# Mutating a minibinder against a Synechococcus DUF7734 protein

The target was a DUF7734 domain-containing protein from an unclassified Synechococcus.

Target sequence: MVSELLDRLEEISRSRPDRVLRLTGDLPGDSGMEPFELLIFRGFSSSVSHPTGFDPDQPALPESARLEAAELLQGPLNPAAEQRLAGPMEPQLLLDPARWG

Starting binder: MKEEEKKKRRKKFKKLFRELNKALQKIFKSSSVDEELIAKFLERMNKVVEAINEKAEDEEEKEELYPLIEFFLFIFETAIIRKKESQ

Modelled complex:
């Protein structure tokens, strides 16, 4: 389930403060599926593309979200020189903390 | 003891960052660049910075928390740029 995957990835992200996780995929929108991008850093998730749920007890993405790819970036983010360290890859592969480097 | 106090403090910081994210997502939902929503986001960001300065246990905890401010500021700046480009 998307919520369980996100919870686990957020947990690993807390143990790797030197990594930012970028998740990309699709969400259902008014005119069909829309691309989305979610960033996870030190256990916090926020979208750069779509509004997410406002309820603090709800996951950042609905279960209808389709996660397509994950990338690991050097953290904290440097907007002038973003550095990709791994991916794109299947998000489930990053449930293994060793893959975070 | 200190472990329970640390857990309570981290839970409070987590809530503040979630509220900051909520204000950010309202900017995303607006059909245009809304000055009032931007002002609300900045007000909440200032409150989080103040809470870190006042309530963080030591410099190590501040160094752990300040990069989160920079993270949300980066997302805010990206959202404004993308919203202007979609206009």
């Amino acid at each position: 389930m998307v919520s369980e995957l996100l919870d686990r990835l957020e947990e690993i992200s807390r143990s790797r403060p030197d990594r930012v996780l970028r998740l990309t995929g699709d969400l259902p929108g008014d005119s069909g599926m829309e691309p989305f991008e979610l960033l996870i850093f030190r256990g916090f998730s926020s979208s750069v593309s779509h509004p997410t749920g406002f309820d603090p007890d709800q996951p950042a993405l609905p279960e209808s979200a389709r996660l397509e790819a994950a990338e690991l970036l050097q953290g904290p983010l440097n907007p002038a020189a973003e550095q990709r360290l791994a991916g794109p890859m299947e998000p489930q592969l990053l449930l293994d903390p060793a893959r975070w480097g | 003891m200190k472990e329970e106090e640390k857990k309570k403090r981290r839970k409070k910081f987590k809530k503040l960052f979630r509220e900051l994210n909520k204000a950010l997502q309202k900017i995303f939902k607006s059909s245009s660049v809304d000055e009032e929503l931007i002002a609300k986001f900045l007000e909440r960001m200032n409150k989080v910075v103040e809470a870190i300065n006042e309530k963080a246990e030591d410099e190590e905890e501040k160094e752990e928390l300040y990069p989160l401010i920079e993270f949300f500021l980066f997302i805010f700046e990206t959202a404004i740029i993308r919203k202007k480009e979609s206009q």

Every structure and binding effect described here was inferred by computation, not observed in an experiment.

## I75->V

The first mutant shortened I75, in the binder's third helix, which rested against target L39, S46 and V48. Introduced into this binder, I75->V was a predicted setback for binding. No reliable bound arrangement emerged, so it is only a guess that valine filled the space less well in this setting.

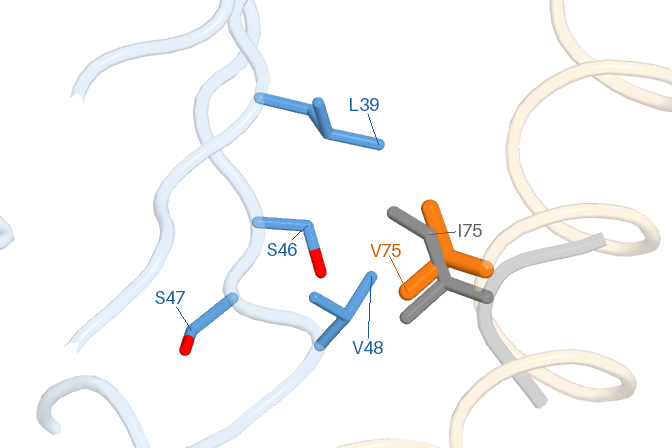
I75->V beside target L39, S46, S47 and V48, with the old side chain in gray, the new one in orange and target residues in blue. Here and below, any dashes link polar atoms that lie close in one sampled model; the text counts only contacts that most of the models share.

## L24->F

Binder L24, in the first helix, only grazed target S46. The computed verdict on L24->F was that it made little difference. Phenylalanine also just brushed S46, suggesting that the extra bulk found nothing to grip.

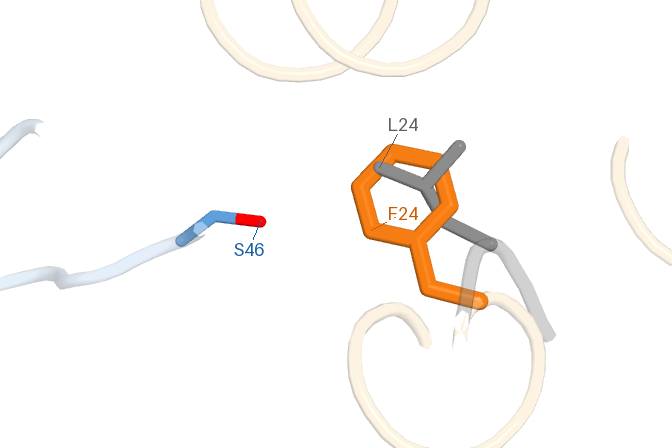
L24->F near target S46.

## K22->V, Q25->H and I75->H

This mutant changed binder K22, which lay against target F54, Q25, which met target P51, and I75. Given these mutations, it was expected to bind about as well as the starting design.

V22 touched target G53 and F54, while H25 contacted target H50 and P51 and hydrogen-bonded to the V48 backbone. H75 kept isoleucine's partners, added target S47 and hydrogen-bonded to S46. The new bonds may only have repaid the cost of taking polar groups out of water.

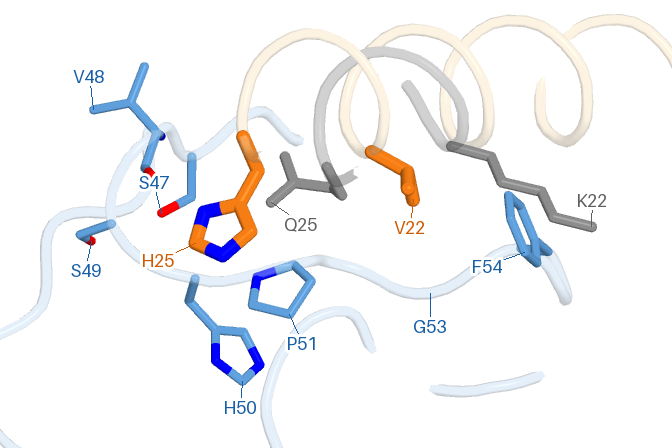
Q25->H and K22->V with target V48, H50, P51, G53 and F54.

## K29->F

In helix 1, binder K29 skimmed target P51. Replacing it with phenylalanine was a neutral change for predicted binding. The ring covered target V48 through P51, but binder F28 lost target S49, and binder I75 lost target S46 and V48. Gains and losses plausibly cancelled.

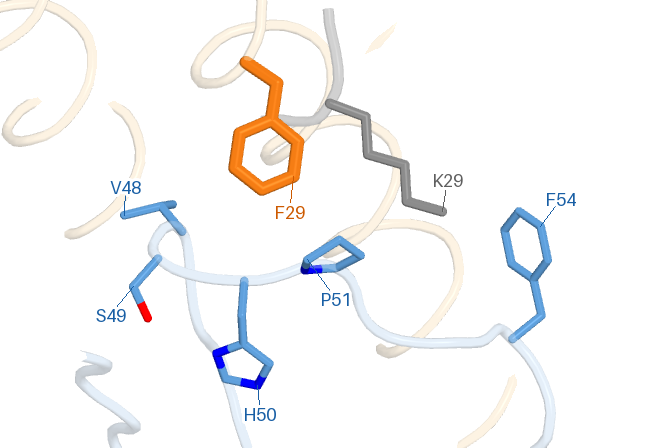
K29->F with target V48, S49, H50 and P51.

## N21->D

Binder N21, in helix 1, hydrogen-bonded to S46 on a target strand. The prediction for N21->D came back unfavorable. Aspartate kept that bond and added others to target T52 and the S47 backbone, but binder R82 lost its salt bridge to target E37. That loss, or the price of partly burying a charge, may have outweighed the extra bonds.

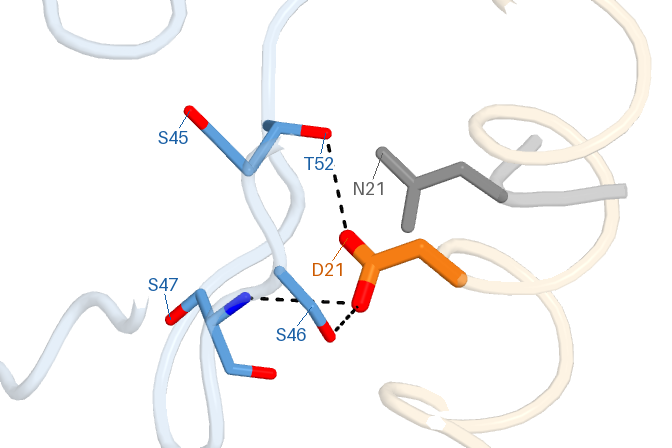
N21->D with target S45, S46, S47 and T52.

## F74->Y

Binder F74, in helix 3, sat on a hydrophobic patch formed by target L39, L77 and P79. With F74->Y, the mutant was expected to surpass the starting design in binding, and it became the best design so far.

Tyrosine kept the same partners, and binder P67 gained contact with target P76. The ring probably preserved the packing while its hydroxyl suited the patch's more polar rim.

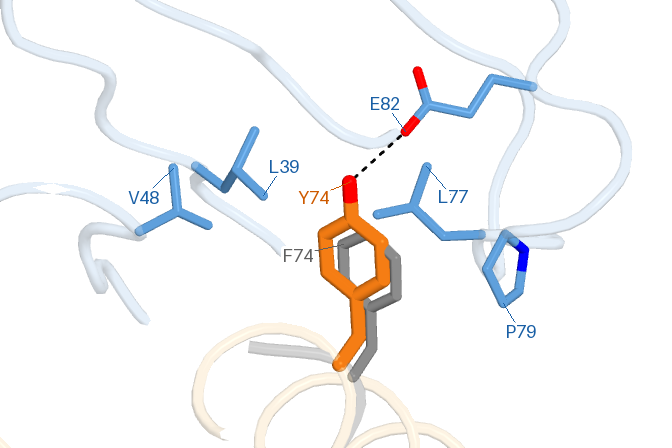
F74->Y with target L39, L77, P79 and E82.

## K29->A

In the design carrying Y74, binder K29 had no lasting contact with the target. Introduced here, K29->A set predicted binding back. Alanine lightly touched target P51 and F54, and the contacts offered no clear explanation.

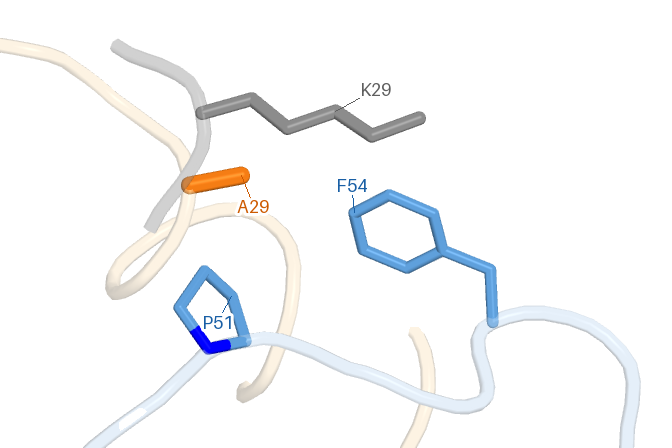
K29->A near target P51 and F54.

## P67->A

Binder P67, in helix 3, nestled against target F41, R42 and P76. The computed verdict on P67->A was strongly detrimental. The mutant could not be placed on the target with confidence. In this background, proline's ring or its effect on helix shape may have helped seat the binder.

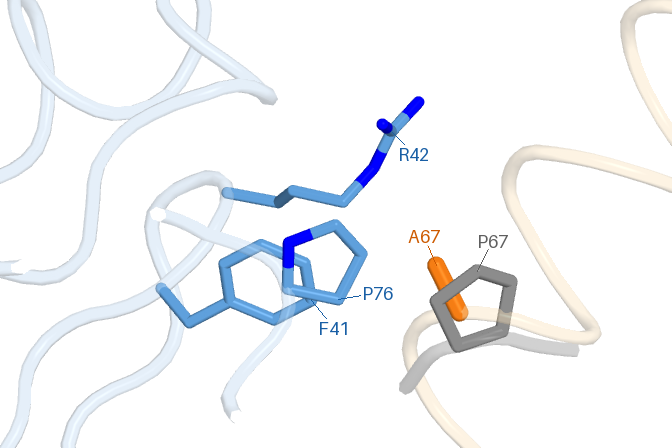
P67->A with target F41, R42 and P76.

## K22->N, E64->D, F71->I and I75->A

Binder K22 touched target F54, and E64 made a backbone hydrogen bond to target R42. Binder F71 covered target L39 and F41, beside I75 on target L39, S46 and V48. With all four mutated, binding was expected to fall short of the best design so far.

The binder docked differently. N22 hydrogen-bonded to the target T52 backbone and D64 formed a salt bridge with target R42. I71 traded target F41 for L77 and P79, while A75 scarcely reached target V48. Thinner hydrophobic packing was a plausible cause, though no mutation was isolated.

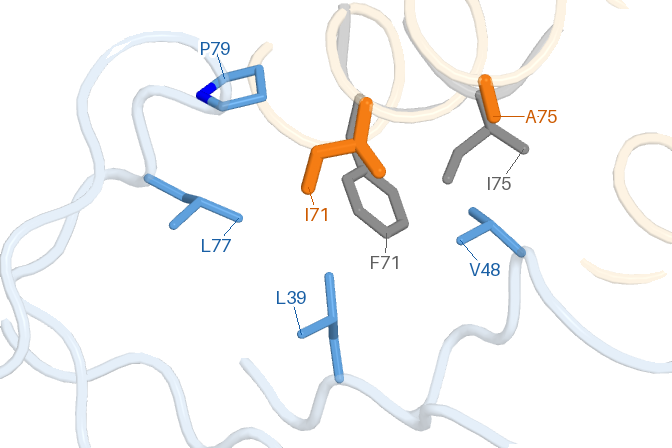
F71->I and I75->A with target L39, V48, L77 and P79, the old binder overlaid on the new pose.

## E61->Q, Y66->S and P67->A

Of these helix 3 residues, only P67 consistently met the target, at F41, R42 and P76. Together, the mutations were a setback for modelled binding. Q61 and S66 stayed off the interface, A67 retained only target F41, and binder K14 lost target F44. Reduced packing around those aromatic rings may have been responsible.

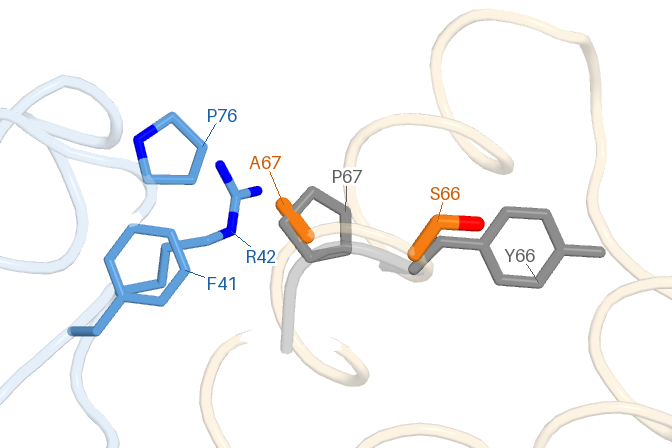
P67->A and Y66->S with target F41, R42 and P76.

## R18->N, E64->Y and L68->F

Binder R18, in helix 1, brushed target F54 and P56. In helix 3, E64 had its backbone bond to target R42, and L68 lay against target F41, R42 and F44. The prediction for this triple mutant was unfavorable.

N18 met target P56, Y64 added packing on target R42, and F68 kept leucine's partners. However, binder N21 lost its bond to the target S45 backbone, and Q25 lost target P51. The larger rings may have nudged helix 1 out of place.

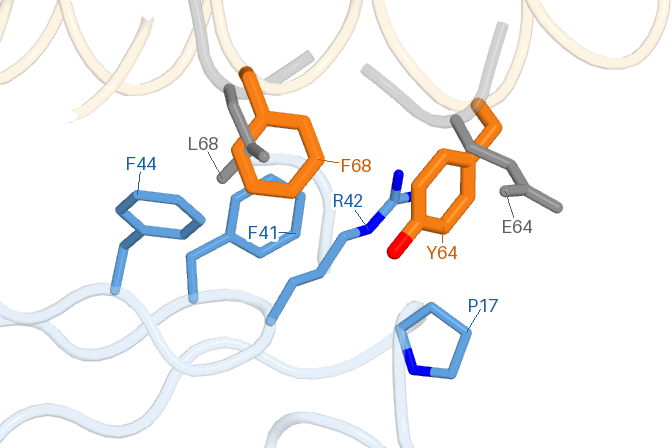
L68->F and E64->Y with target F41, R42 and F44.

## L68->I

This mutation changed only the branching of binder L68, the residue against target F41, R42 and F44. Given L68->I, the mutant was expected to bind less well than the best design so far. Isoleucine lost F41 and the binder shifted, suggesting that shape mattered here as well as hydrophobicity.

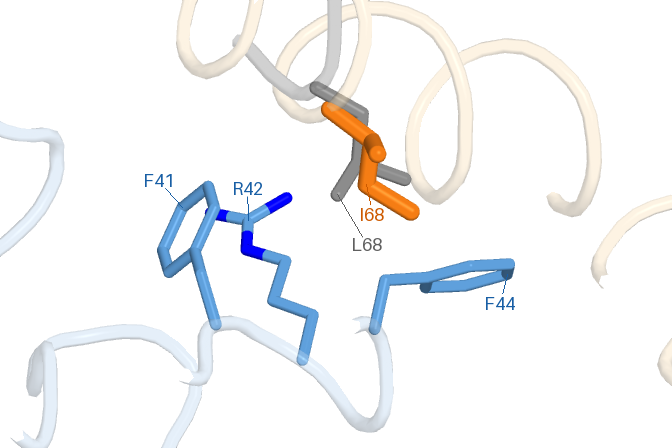
L68->I with target F41, R42 and F44.

## K22->A

Binder K22 leaned on F54 in a target loop. Trimming it to alanine was a predicted step backward for binding. A22 still touched F54, but the binder moved, separating its Q25 from F54 and breaking its N21 bond to the target S45 backbone. Lysine's long chain may have steadied this particular arrangement.

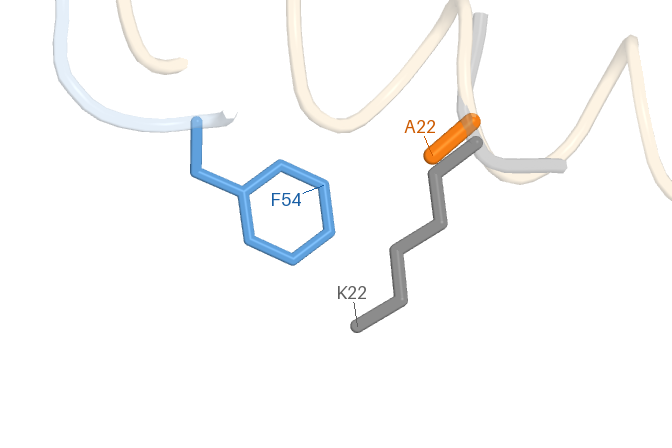
K22->A beside target F54, the old binder overlaid on the new pose.

## F28->L, E70->Q and I75->V

Binder F28, in helix 1, spanned target V48 through P51. In helix 3, E70 had no stable partner and I75 touched target L39, S46 and V48. The computed verdict on the combination was beneficial, and all three mutations joined Y74 in the best design so far.

L28 additionally reached target S47, V75 kept target S46 and V48, and Q70 remained free. Binder Q25 gained hydrogen bonds to target S46 and the S47 backbone. Smaller side chains may have let the helices settle against this strand, although I75->V alone had been unfavorable.

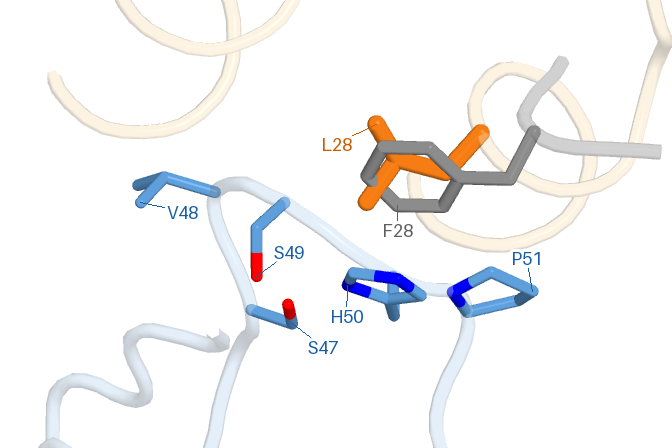
F28->L with target S47, V48, S49, H50 and P51.

## N21->D, L68->I and S86->A

Binder N21 bonded to target S46 and the S45 backbone, L68 touched target F41, R42 and F44, and S86, late in helix 3, had no regular contact. With all three replaced, predicted binding fell short of the best design so far.

D21 lost target S45, I68 lost target F41, and A86 stayed unengaged. Unlike asparagine, a charged aspartate side chain cannot donate a hydrogen bond, which may have mattered. Both N21->D and L68->I had also fared poorly alone.

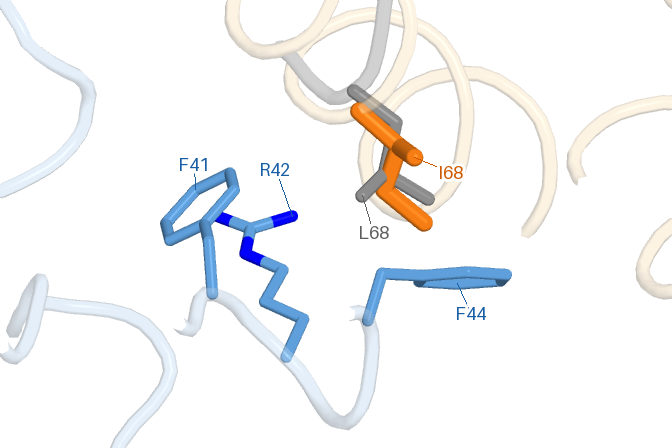
L68->I among target F41, R42 and F44.

## L24->A, K29->E, F72->Y and R82->Q

Binder L24 grazed target S46, and K29 now rested on target P51. In helix 3, F72 touched target F44 and R82 paired with target E37. Introduced together, these mutations weakened predicted binding.

A24, E29 and Q82 made no lasting contacts. The binder shifted, and Y72 left target F44 for S45 and S46, hydrogen-bonding to the S45 backbone. Losing both a salt bridge and an aromatic contact could explain the result, but the blame could not be divided.

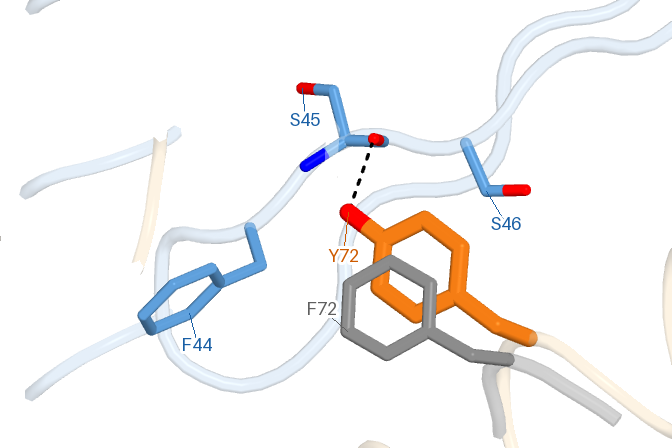
F72->Y with target F44, S45 and S46.

## K29->A alongside L28

Binder K29, lying against target P51, was again cut back to alanine, now with L28, Q70 and V75 present. The prediction was favorable, and A29 was carried forward. Alanine kept P51, while binder Q25 gained packing on target S47. A small side chain perhaps suited the altered fit around L28, as the same mutation had hurt earlier.

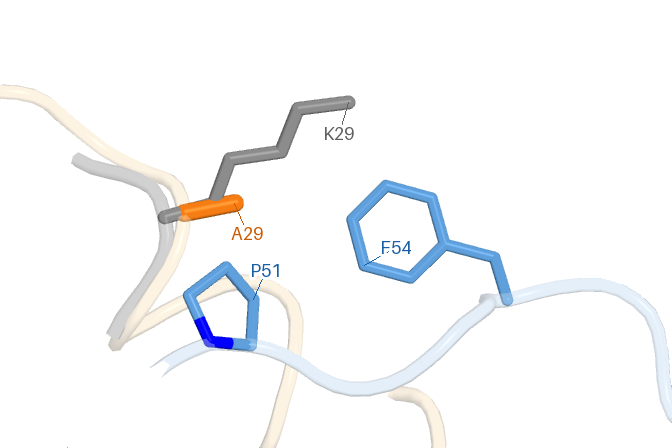
K29->A with target P51 and F54.

## K22->A alongside L28 and A29

Binder K22 still contacted target F54. Given K22->A, the mutant was expected to roughly equal the best design so far in binding, and it was not kept. Alanine made only glancing contact with F54. With binder Q25 now bonded to the target strand, the lysine's support may have become dispensable.

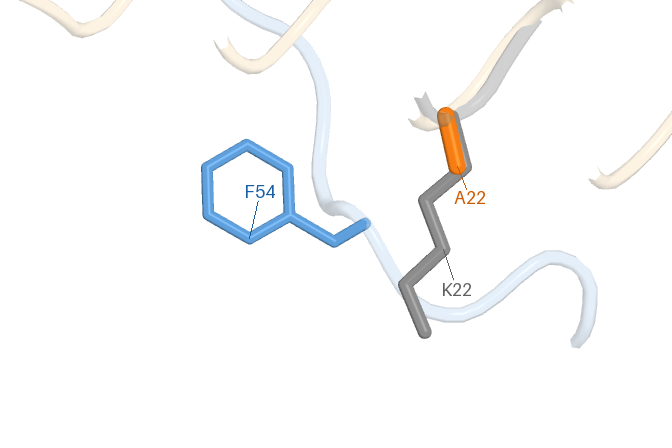
K22->A near target F54.

## K22->A, L28->S, L65->F and P67->A

Binder K22 touched target F54, and L28 covered target S47, V48, H50 and P51. In helix 3, L65 had no steady partner, while P67 met target F41, R42 and P76. Introduced together, the mutations improved predicted binding, and all were kept.

S28 hydrogen-bonded to the target S47 backbone, and binder Q25 gained a bond to target H50. A67 held target F41 and P76, while A22 and F65 had no persistent contacts. A better polar match along the strand may have helped, but no single mutation could be credited, and the contacts did not settle why A67 was now tolerated.

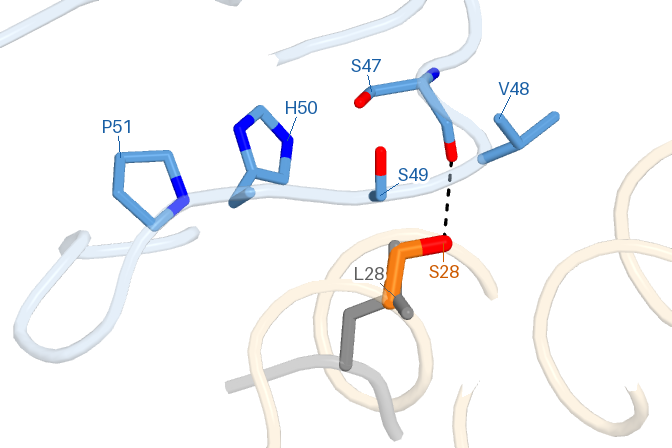
L28->S with target S47, V48, S49, H50 and P51.

## The resulting design

That mutant was the best overall: MKEEEKKKRRKKFKKLFRELNAALQKISASSSVDEELIAKFLERMNKVVEAINEKAEDEEEKEEFYALIQFFLYVFETAIIRKKESQ

It carried K22->A, L28->S (originally F28), K29->A, L65->F, P67->A, E70->Q, F74->Y and I75->V. It was predicted to bind far better than the starting design, with a confidently modelled interface.

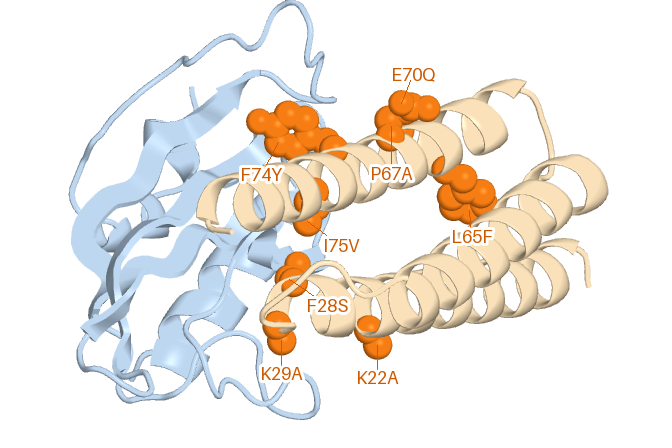
The final complex, with the target in pale blue, the binder in pale orange and side chains that differ from the start as orange spheres.

## What this target wants from a binder

Along helix 1, the predictions favored neutral hydrogen-bonding side chains, with binder N21, Q25 and S28 engaging target S45 to S47. Alanine suited position 29 once its surroundings had changed.

The rest of the favored interface was mostly hydrophobic. Binder F17, L68, F71 and F72 covered target L39, F41 and F44, while the smaller V75, T78 and A79 gathered around target V48. Binder Y74 lay on target L39, L77 and P79 and, in the final design, hydrogen-bonded to target E82. Binder E64 kept its backbone bond to target R42, and binder R82 its salt bridge to target E37.

The predictions argued against aspartate at binder position 21 and isoleucine at 68, and less directly against combinations that shrank F71 or replaced F72 and R82. Extra contacts alone were no guarantee of progress. Smaller residues at 22, 29, 67 and 75 each hurt alone in an earlier design yet appeared in the best one, so the predictions favored them only in suitable company.